# Fitting a minibinder to NifZ

NifZ is a small protein from the nitrogen fixation machinery of Klebsiella oxytoca. The site considered here consisted mainly of beta strands and their neighbouring loops, and the binder was an 87-residue miniprotein of strands and helices.

Target sequence: MRPKFTFSEEVRVVRAIRNDGTVAGFAPGALLVRRGSTGFVRDWGVFLQDQIIYQIHFPETDRIIGCREQELIPITQPWLAGNLQYRDSVTCQMALAVNGDVVVSAGQRGRVEATDRGELGDSYTVDFSGRWFRVPVQAIALIEEREE

Starting binder: GKLKNVLYLFYVKDKDGNWILFANVYVEGDDPEEVLKEFKKQLKEFVEKYKDKFGDDVEEVKKYLEEAKSIQEASKRFEEVMKKYFQ

Computed backbone of the complex, before any changes:
Amino acid sequence: MRPKFTFSEEVRVVRAIRNDGTVAGFAPGALLVRRGSTGFVRDWGVFLQDQIIYQIHFPETDRIIGCREQELIPITQPWLAGNLQYRDSVTCQMALAVNGDVVVSAGQRGRVEATDRGELGDSYTVDFSGRWFRVPVQAIALIEEREE
Amino acid sequence: GKLKNVLYLFYVKDKDGNWILFANVYVEGDDPEEVLKEFKKQLKEFVEKYKDKFGDDVEEVKKYLEEAKSIQEASKRFEEVMKKYFQ
């Protein structure tokens, strides 16, 4: 197993990182790192099931937080709006119509079930109350979680 | 939700049975005539954007879409066009 990122490399977090109960000074489930935050690699280790965990220093908060390799991208990689992940909770930003009929209302909640790179750019399969629709990235937004 | 801020989605089914989001059209407005006009305008812009797929038929396809008298009819005509030129 080879680490993707090296010491002092600047990286961006692509999902919110919450306390799994192991970070002292924060409640379990508390938000530790906001999605899109940037920081610098300080260390890394390999854990059970060959998972690489990076210790990332986030200058804005002066915290060192463990992040999984799949949670990080290089700072040189463009950060794309609407880069949602499987199982993210989302709201629909406008009414969606199929065959001229509205099938999803603005404000309706859904969950990402799949991602796809199509001819029109990134799209997501979203479960809107048991009905699955593939929708373009501009149609949905991540539901923000409470911050401390 | 606001009925006047509608994203119209268009799908085709691929050979494996998967639904592919092929095109979308976003239209604002309360006036049915203006909404239909804008809807058809965006379908024609799609045709122009992908004119290589339509070859010499670009203007005929645009005319076919323009003749629709409702969003439902325009949507049906656009699905027919997608089947003919993108299959």

At the start, the binder's first strand paired with a NifZ strand, through backbone hydrogen bonds from Asn5, Leu7 and Leu9 to target Ala95 and Ala97. Its second strand lay against target Met94, Arg134 and Pro136.

A script made each variant from the best design so far, called the reference. All structures and binding outcomes here were predicted by a model, and experiments might show something different.

## 1. Lys44→Phe/Gln72→Lys

Predicted binding by the Lys44→Phe/Gln72→Lys variant surpassed that of the starting design. On the binder's third helix, Gln72 had only grazed target Asn99, Gly100 and Asp101, whereas the positively charged lysine formed a salt bridge with Asp101. Binder Glu79 also gained a hydrogen bond to the backbone of target Asn99. Position 44, in the first helix, made no lasting contact either way, though its contribution could not be separated. Both substitutions were carried forward.

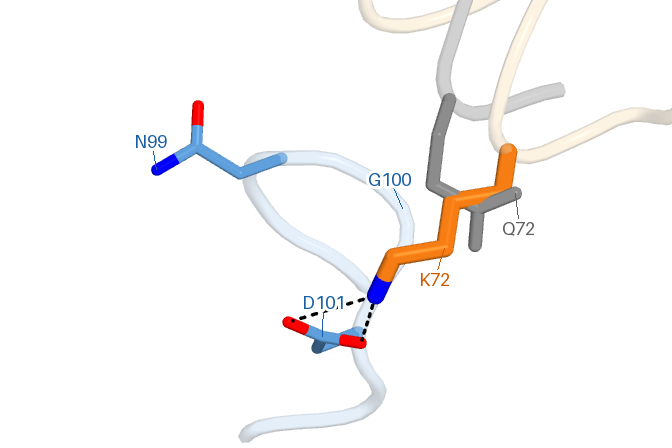
Gln72→Lys beside target Asn99, Gly100 and Asp101, with the old side chain gray, the new one orange and target residues blue. These views use one predicted model apiece and draw its polar contacts as dashes; a bond that most other predictions lack is treated as absent in the text.

## 2. Val6→Asp/Tyr50→Trp

Val6→Asp/Tyr50→Trp made predicted binding far weaker, and the reference stood. Binder Val6 had rested against target Ala95, while Tyr50, in the first helix, had no stable contact. The variant could not be placed reliably, so its contacts were unknown. Aspartate suits beta strands much less than valine does, and may have unsettled the pairing strand.

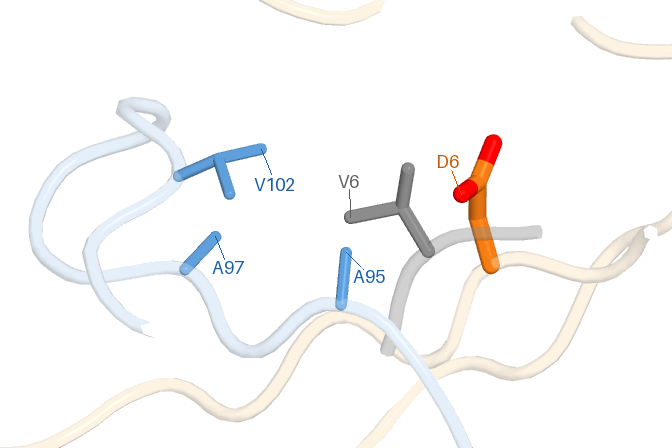
Val6→Asp with target Ala95, Ala97 and Val102.

## 3. Lys72→Gln/Glu79→Asn

The Lys72→Gln/Glu79→Asn variant was predicted to bind about as well as the reference and was not adopted. The salt bridge to target Asp101 disappeared, but binder Asn79 hydrogen-bonded to target Asn99, and binder Ser75 settled against that same residue. The third helix apparently had more than one workable arrangement of polar contacts.

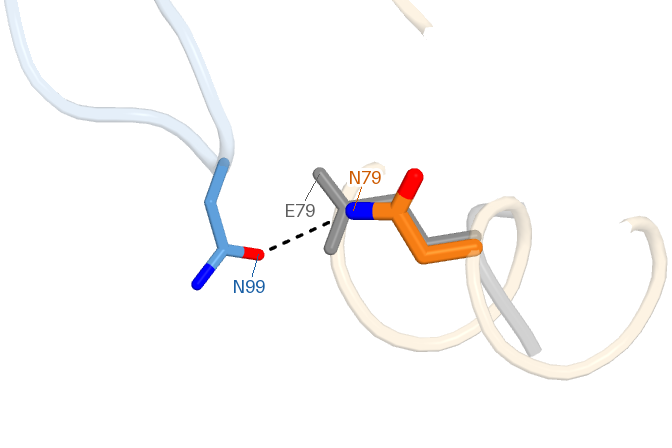
Glu79→Asn beside target Asn99.

## 4. Lys4→Leu/Asp16→Asn

Set against the reference, Lys4→Leu/Asp16→Asn was judged far worse in computed binding and was dropped. Neither binder Lys4, in the first strand, nor Asp16, in a loop, had been in sustained contact with NifZ. The variant yielded no trustworthy complex, and the contacts did not explain the loss.

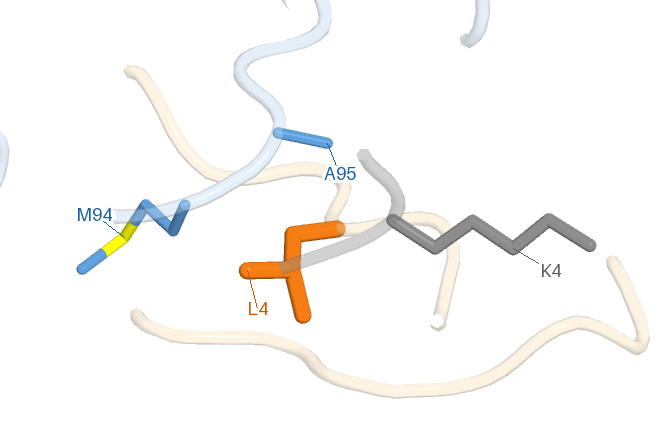
Lys4→Leu near target Met94 and Ala95, with the old binder laid onto the new pose.

## 5. Trp19→Asp/Leu21→Lys

Trp19→Asp/Leu21→Lys was expected to leave the binder holding NifZ less tightly, and was not kept. In the binder's second strand, Trp19 had hydrogen-bonded through its backbone to target Arg134; aspartate formed a salt bridge there instead. Binder Leu21 had covered target Arg134, Val135 and Pro136, but lysine traded Pro136 for Ser123. Binder Leu9 also lost touch with that proline. The new charge pair may not have repaid the disturbed hydrophobic packing.

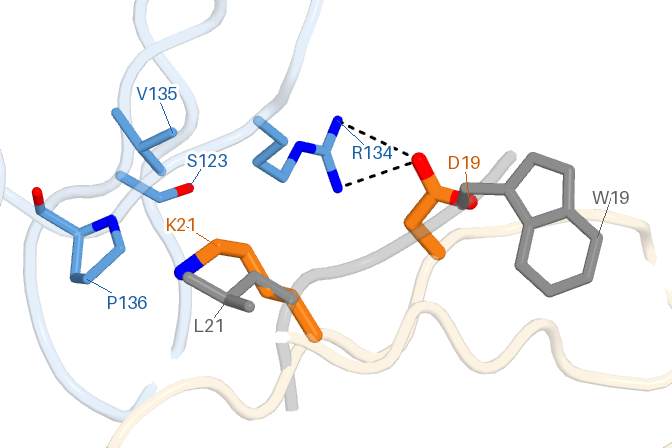
Leu21→Lys and Trp19→Asp with target Ser123, Arg134, Val135 and Pro136.

## 6. Tyr8→Leu/Trp19→Gln

Modelled binding by the Tyr8→Leu/Trp19→Gln variant trailed that of the reference, which stayed in place. Binder Tyr8 had lain across target Ala97 and Gly100, while the smaller leucine scarcely reached Ala97. Gln19 preserved the backbone hydrogen bond to target Arg134, but binder Leu21 lost its packing there, Asn5 its strand pairing and Lys72 its salt bridge. Either substitution could have caused this loosening.

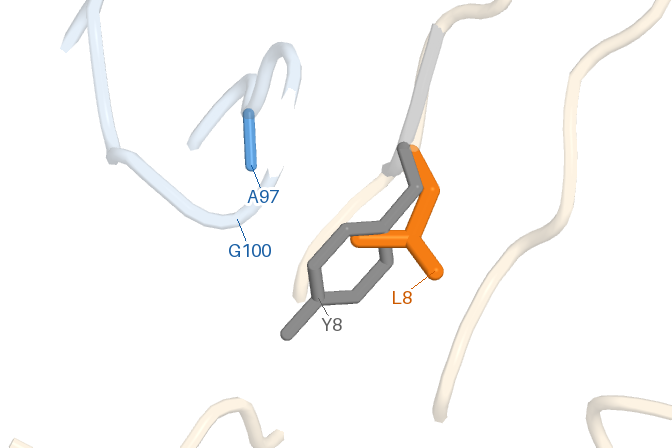
Tyr8→Leu with target Ala97 and Gly100.

## 7. Tyr26→His/Lys76→Arg

Tyr26→His/Lys76→Arg made predicted binding stronger, and both substitutions entered the reference. Tyr26, in the binder's second strand, had pressed against target Met94. The smaller histidine only brushed it, and binder Asn5 now packed there, perhaps because room had opened. Position 76, in the third helix, had no steady partner before or after, although an indirect effect remained possible.

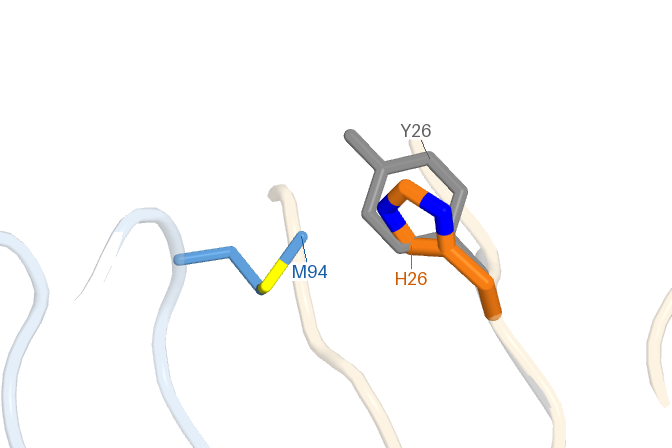
Tyr26→His beside target Met94.

## 8. Leu3→Val/Leu65→Ile

In the model, the Leu3→Val/Leu65→Ile variant bound about as well as the reference, which was retained. These conservative changes, in a binder loop and the second helix, lay outside the interface. The salt bridge from binder Lys72 and the hydrogen bond from Glu79 both vanished, suggesting that neither was essential.

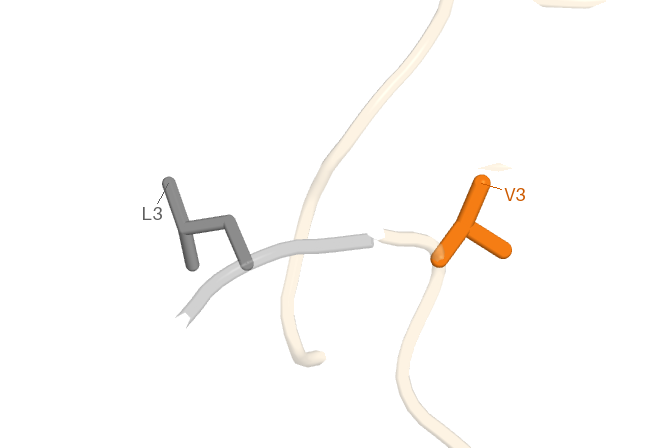
Leu3→Val, with the old binder laid onto the new pose and no target residue close enough to draw.

## 9. Tyr11→Asn/Ser75→Ala

Compared with the reference, Tyr11→Asn/Ser75→Ala was judged worse in predicted binding and was set aside. Tyr11, in the binder's first strand, had leaned on target Val98 and Arg134 while hydrogen-bonding to the arginine's backbone. Asparagine kept that bond but lost the packing, and binder Trp19 lost its own bond to Arg134. Binder position 75 merely skimmed target Gly100 in both forms, making the missing aromatic ring the likelier cause.

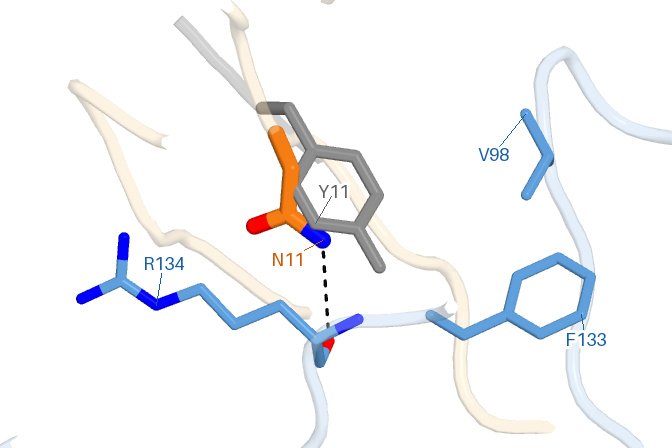
Tyr11→Asn with target Val98, Phe133 and Arg134.

## 10. Ile20→Tyr/His26→Tyr

Ile20→Tyr/His26→Tyr was predicted to leave the binder less tightly bound, so neither change was kept. Binder position 20, in the second strand, stayed at the fringe, with tyrosine lightly touching target Glu119 as well as Arg134. The restored Tyr26 reclaimed target Met94, and binder Asn5 lost that contact. This reversed the exchange in variant 7 and may have contributed to the decline.

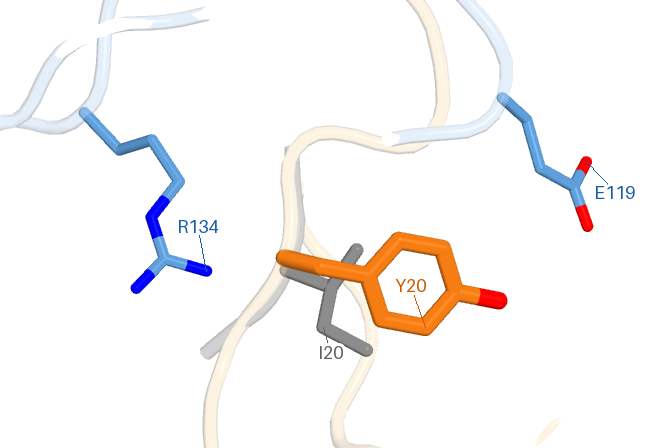
Ile20→Tyr with target Glu119 and Arg134.

## 11. His26→Tyr/Lys72→Gln

Computed binding by the His26→Tyr/Lys72→Gln variant fell far behind that of the reference, and it was discarded. Binder Tyr26 again lay against target Met94. Gln72 contacted target Gly100 and replaced the salt bridge to Asp101 with a hydrogen bond, while binder Tyr11 slipped off target Val98. Returning to Tyr26 again accompanied a loss, but the contacts did not explain its size, since Gln72 had been tolerated alongside Asn79 in variant 3.

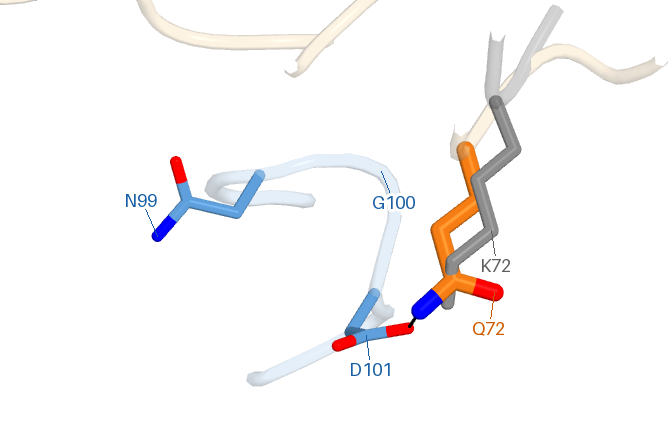
Lys72→Gln with target Asn99, Gly100 and Asp101.

## 12. Phe22→Leu/Tyr64→Glu

Phe22→Leu/Tyr64→Glu made modelled binding slightly stronger, and this variant became the reference. Binder position 22, in the second strand, only grazed target Leu120 with either side chain, and position 64, in the second helix, had no persistent contact. Elsewhere, binder Leu7 reached target Ala139 and binder Tyr50 met target Leu120. The small gain may have come indirectly from this added hydrophobic packing.

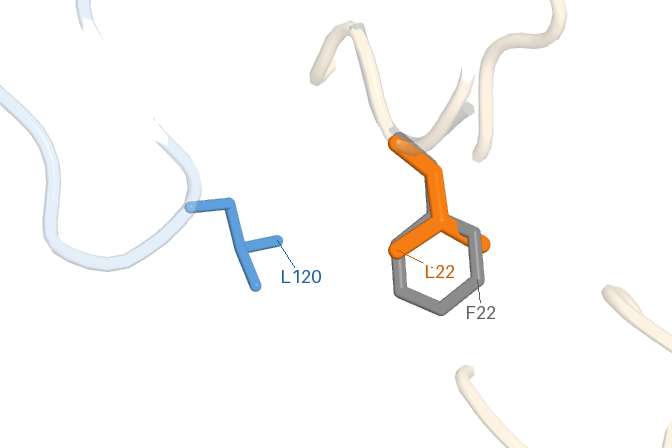
Phe22→Leu beside target Leu120.

## 13. Leu7→Trp/Leu21→Phe

The Leu7→Trp/Leu21→Phe variant was predicted to bind far worse and was rejected. Binder Leu7 had nestled among target Met94, Leu96, Pro136 and Ala139, with binder Leu21 also meeting Pro136. No dependable binding arrangement emerged for the variant. The larger aromatic side chains plausibly overcrowded this patch, though either one might have been responsible.

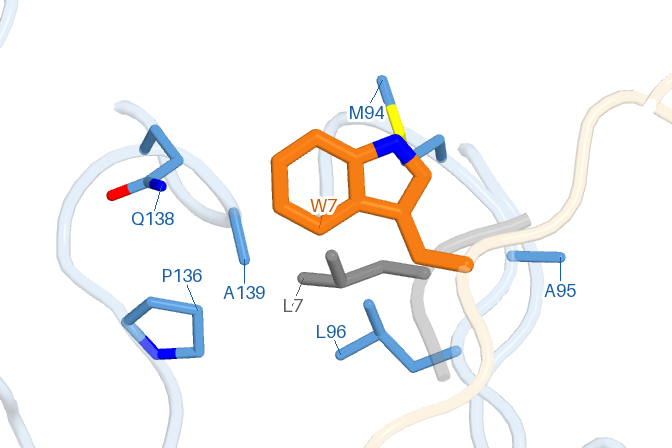
Leu7→Trp with target Met94, Ala95, Leu96, Pro136, Gln138 and Ala139.

## 14. Leu3→Val/Ser75→Ala

Weighed against the reference, Leu3→Val/Ser75→Ala was judged about equivalent in predicted binding and was not carried forward. Neither binder position engaged NifZ steadily, before or after. Elsewhere, the second strand gained contacts with target Glu119 and Leu120 while losing others with Val135 and Gln138. The tolerance of binder Ala75 here supported the inference that losing Tyr11 had hurt variant 9.

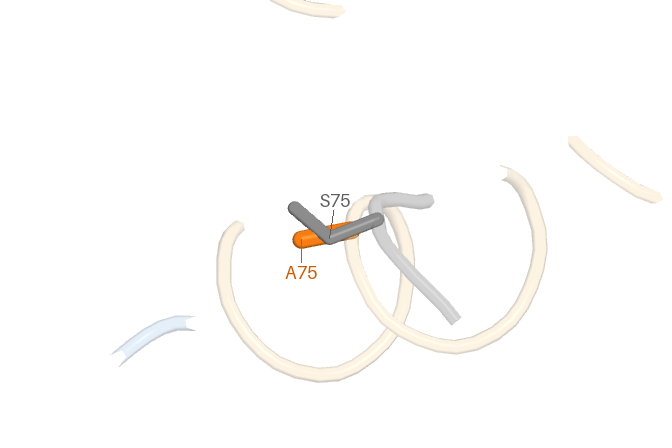
Ser75→Ala, with no target residue close enough to draw.

## What NifZ wanted from a binder

The best design was variant 12, carrying Phe22→Leu/Tyr26→His/Lys44→Phe/Tyr64→Glu/Gln72→Lys/Lys76→Arg. Its predicted binding was far better than that of the start, with moderate confidence in the modelled interface.

Final binder: GKLKNVLYLFYVKDKDGNWILLANVHVEGDDPEEVLKEFKKQLFEFVEKYKDKFGDDVEEVKKELEEAKSIKEASRRFEEVMKKYFQ

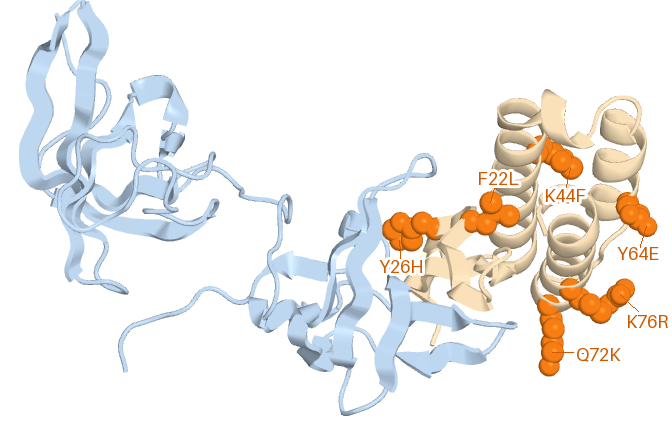
The whole final complex, with the target pale blue, the binder pale orange and side chains that differ from the start as orange spheres.

The predictions favored preserving the binder strand that paired with target Ala95 and Ala97, including the strand-friendly Val6 and Tyr8. They favored medium-sized hydrophobic side chains around target Pro136, supplied by binder Leu7, Leu9 and Leu21, and an aromatic ring at binder position 11 against target Val98 and Arg134. Both variants that replaced binder Trp19 also fared worse.

The predicted gains came from changes outside this core. Histidine appeared preferable to tyrosine at binder position 26, and lysine at 72 offered a plausible but dispensable partner for target Asp101. Because substitutions came in pairs, these individual preferences remained inferences.

The predictions argued against aspartate in the pairing strand, smaller residues in place of its tyrosines, and charged or bulky replacements for the central leucines. They also counselled care with residues that seemed idle, such as binder Lys4 and Asp16, and against trading close packing for a new salt bridge.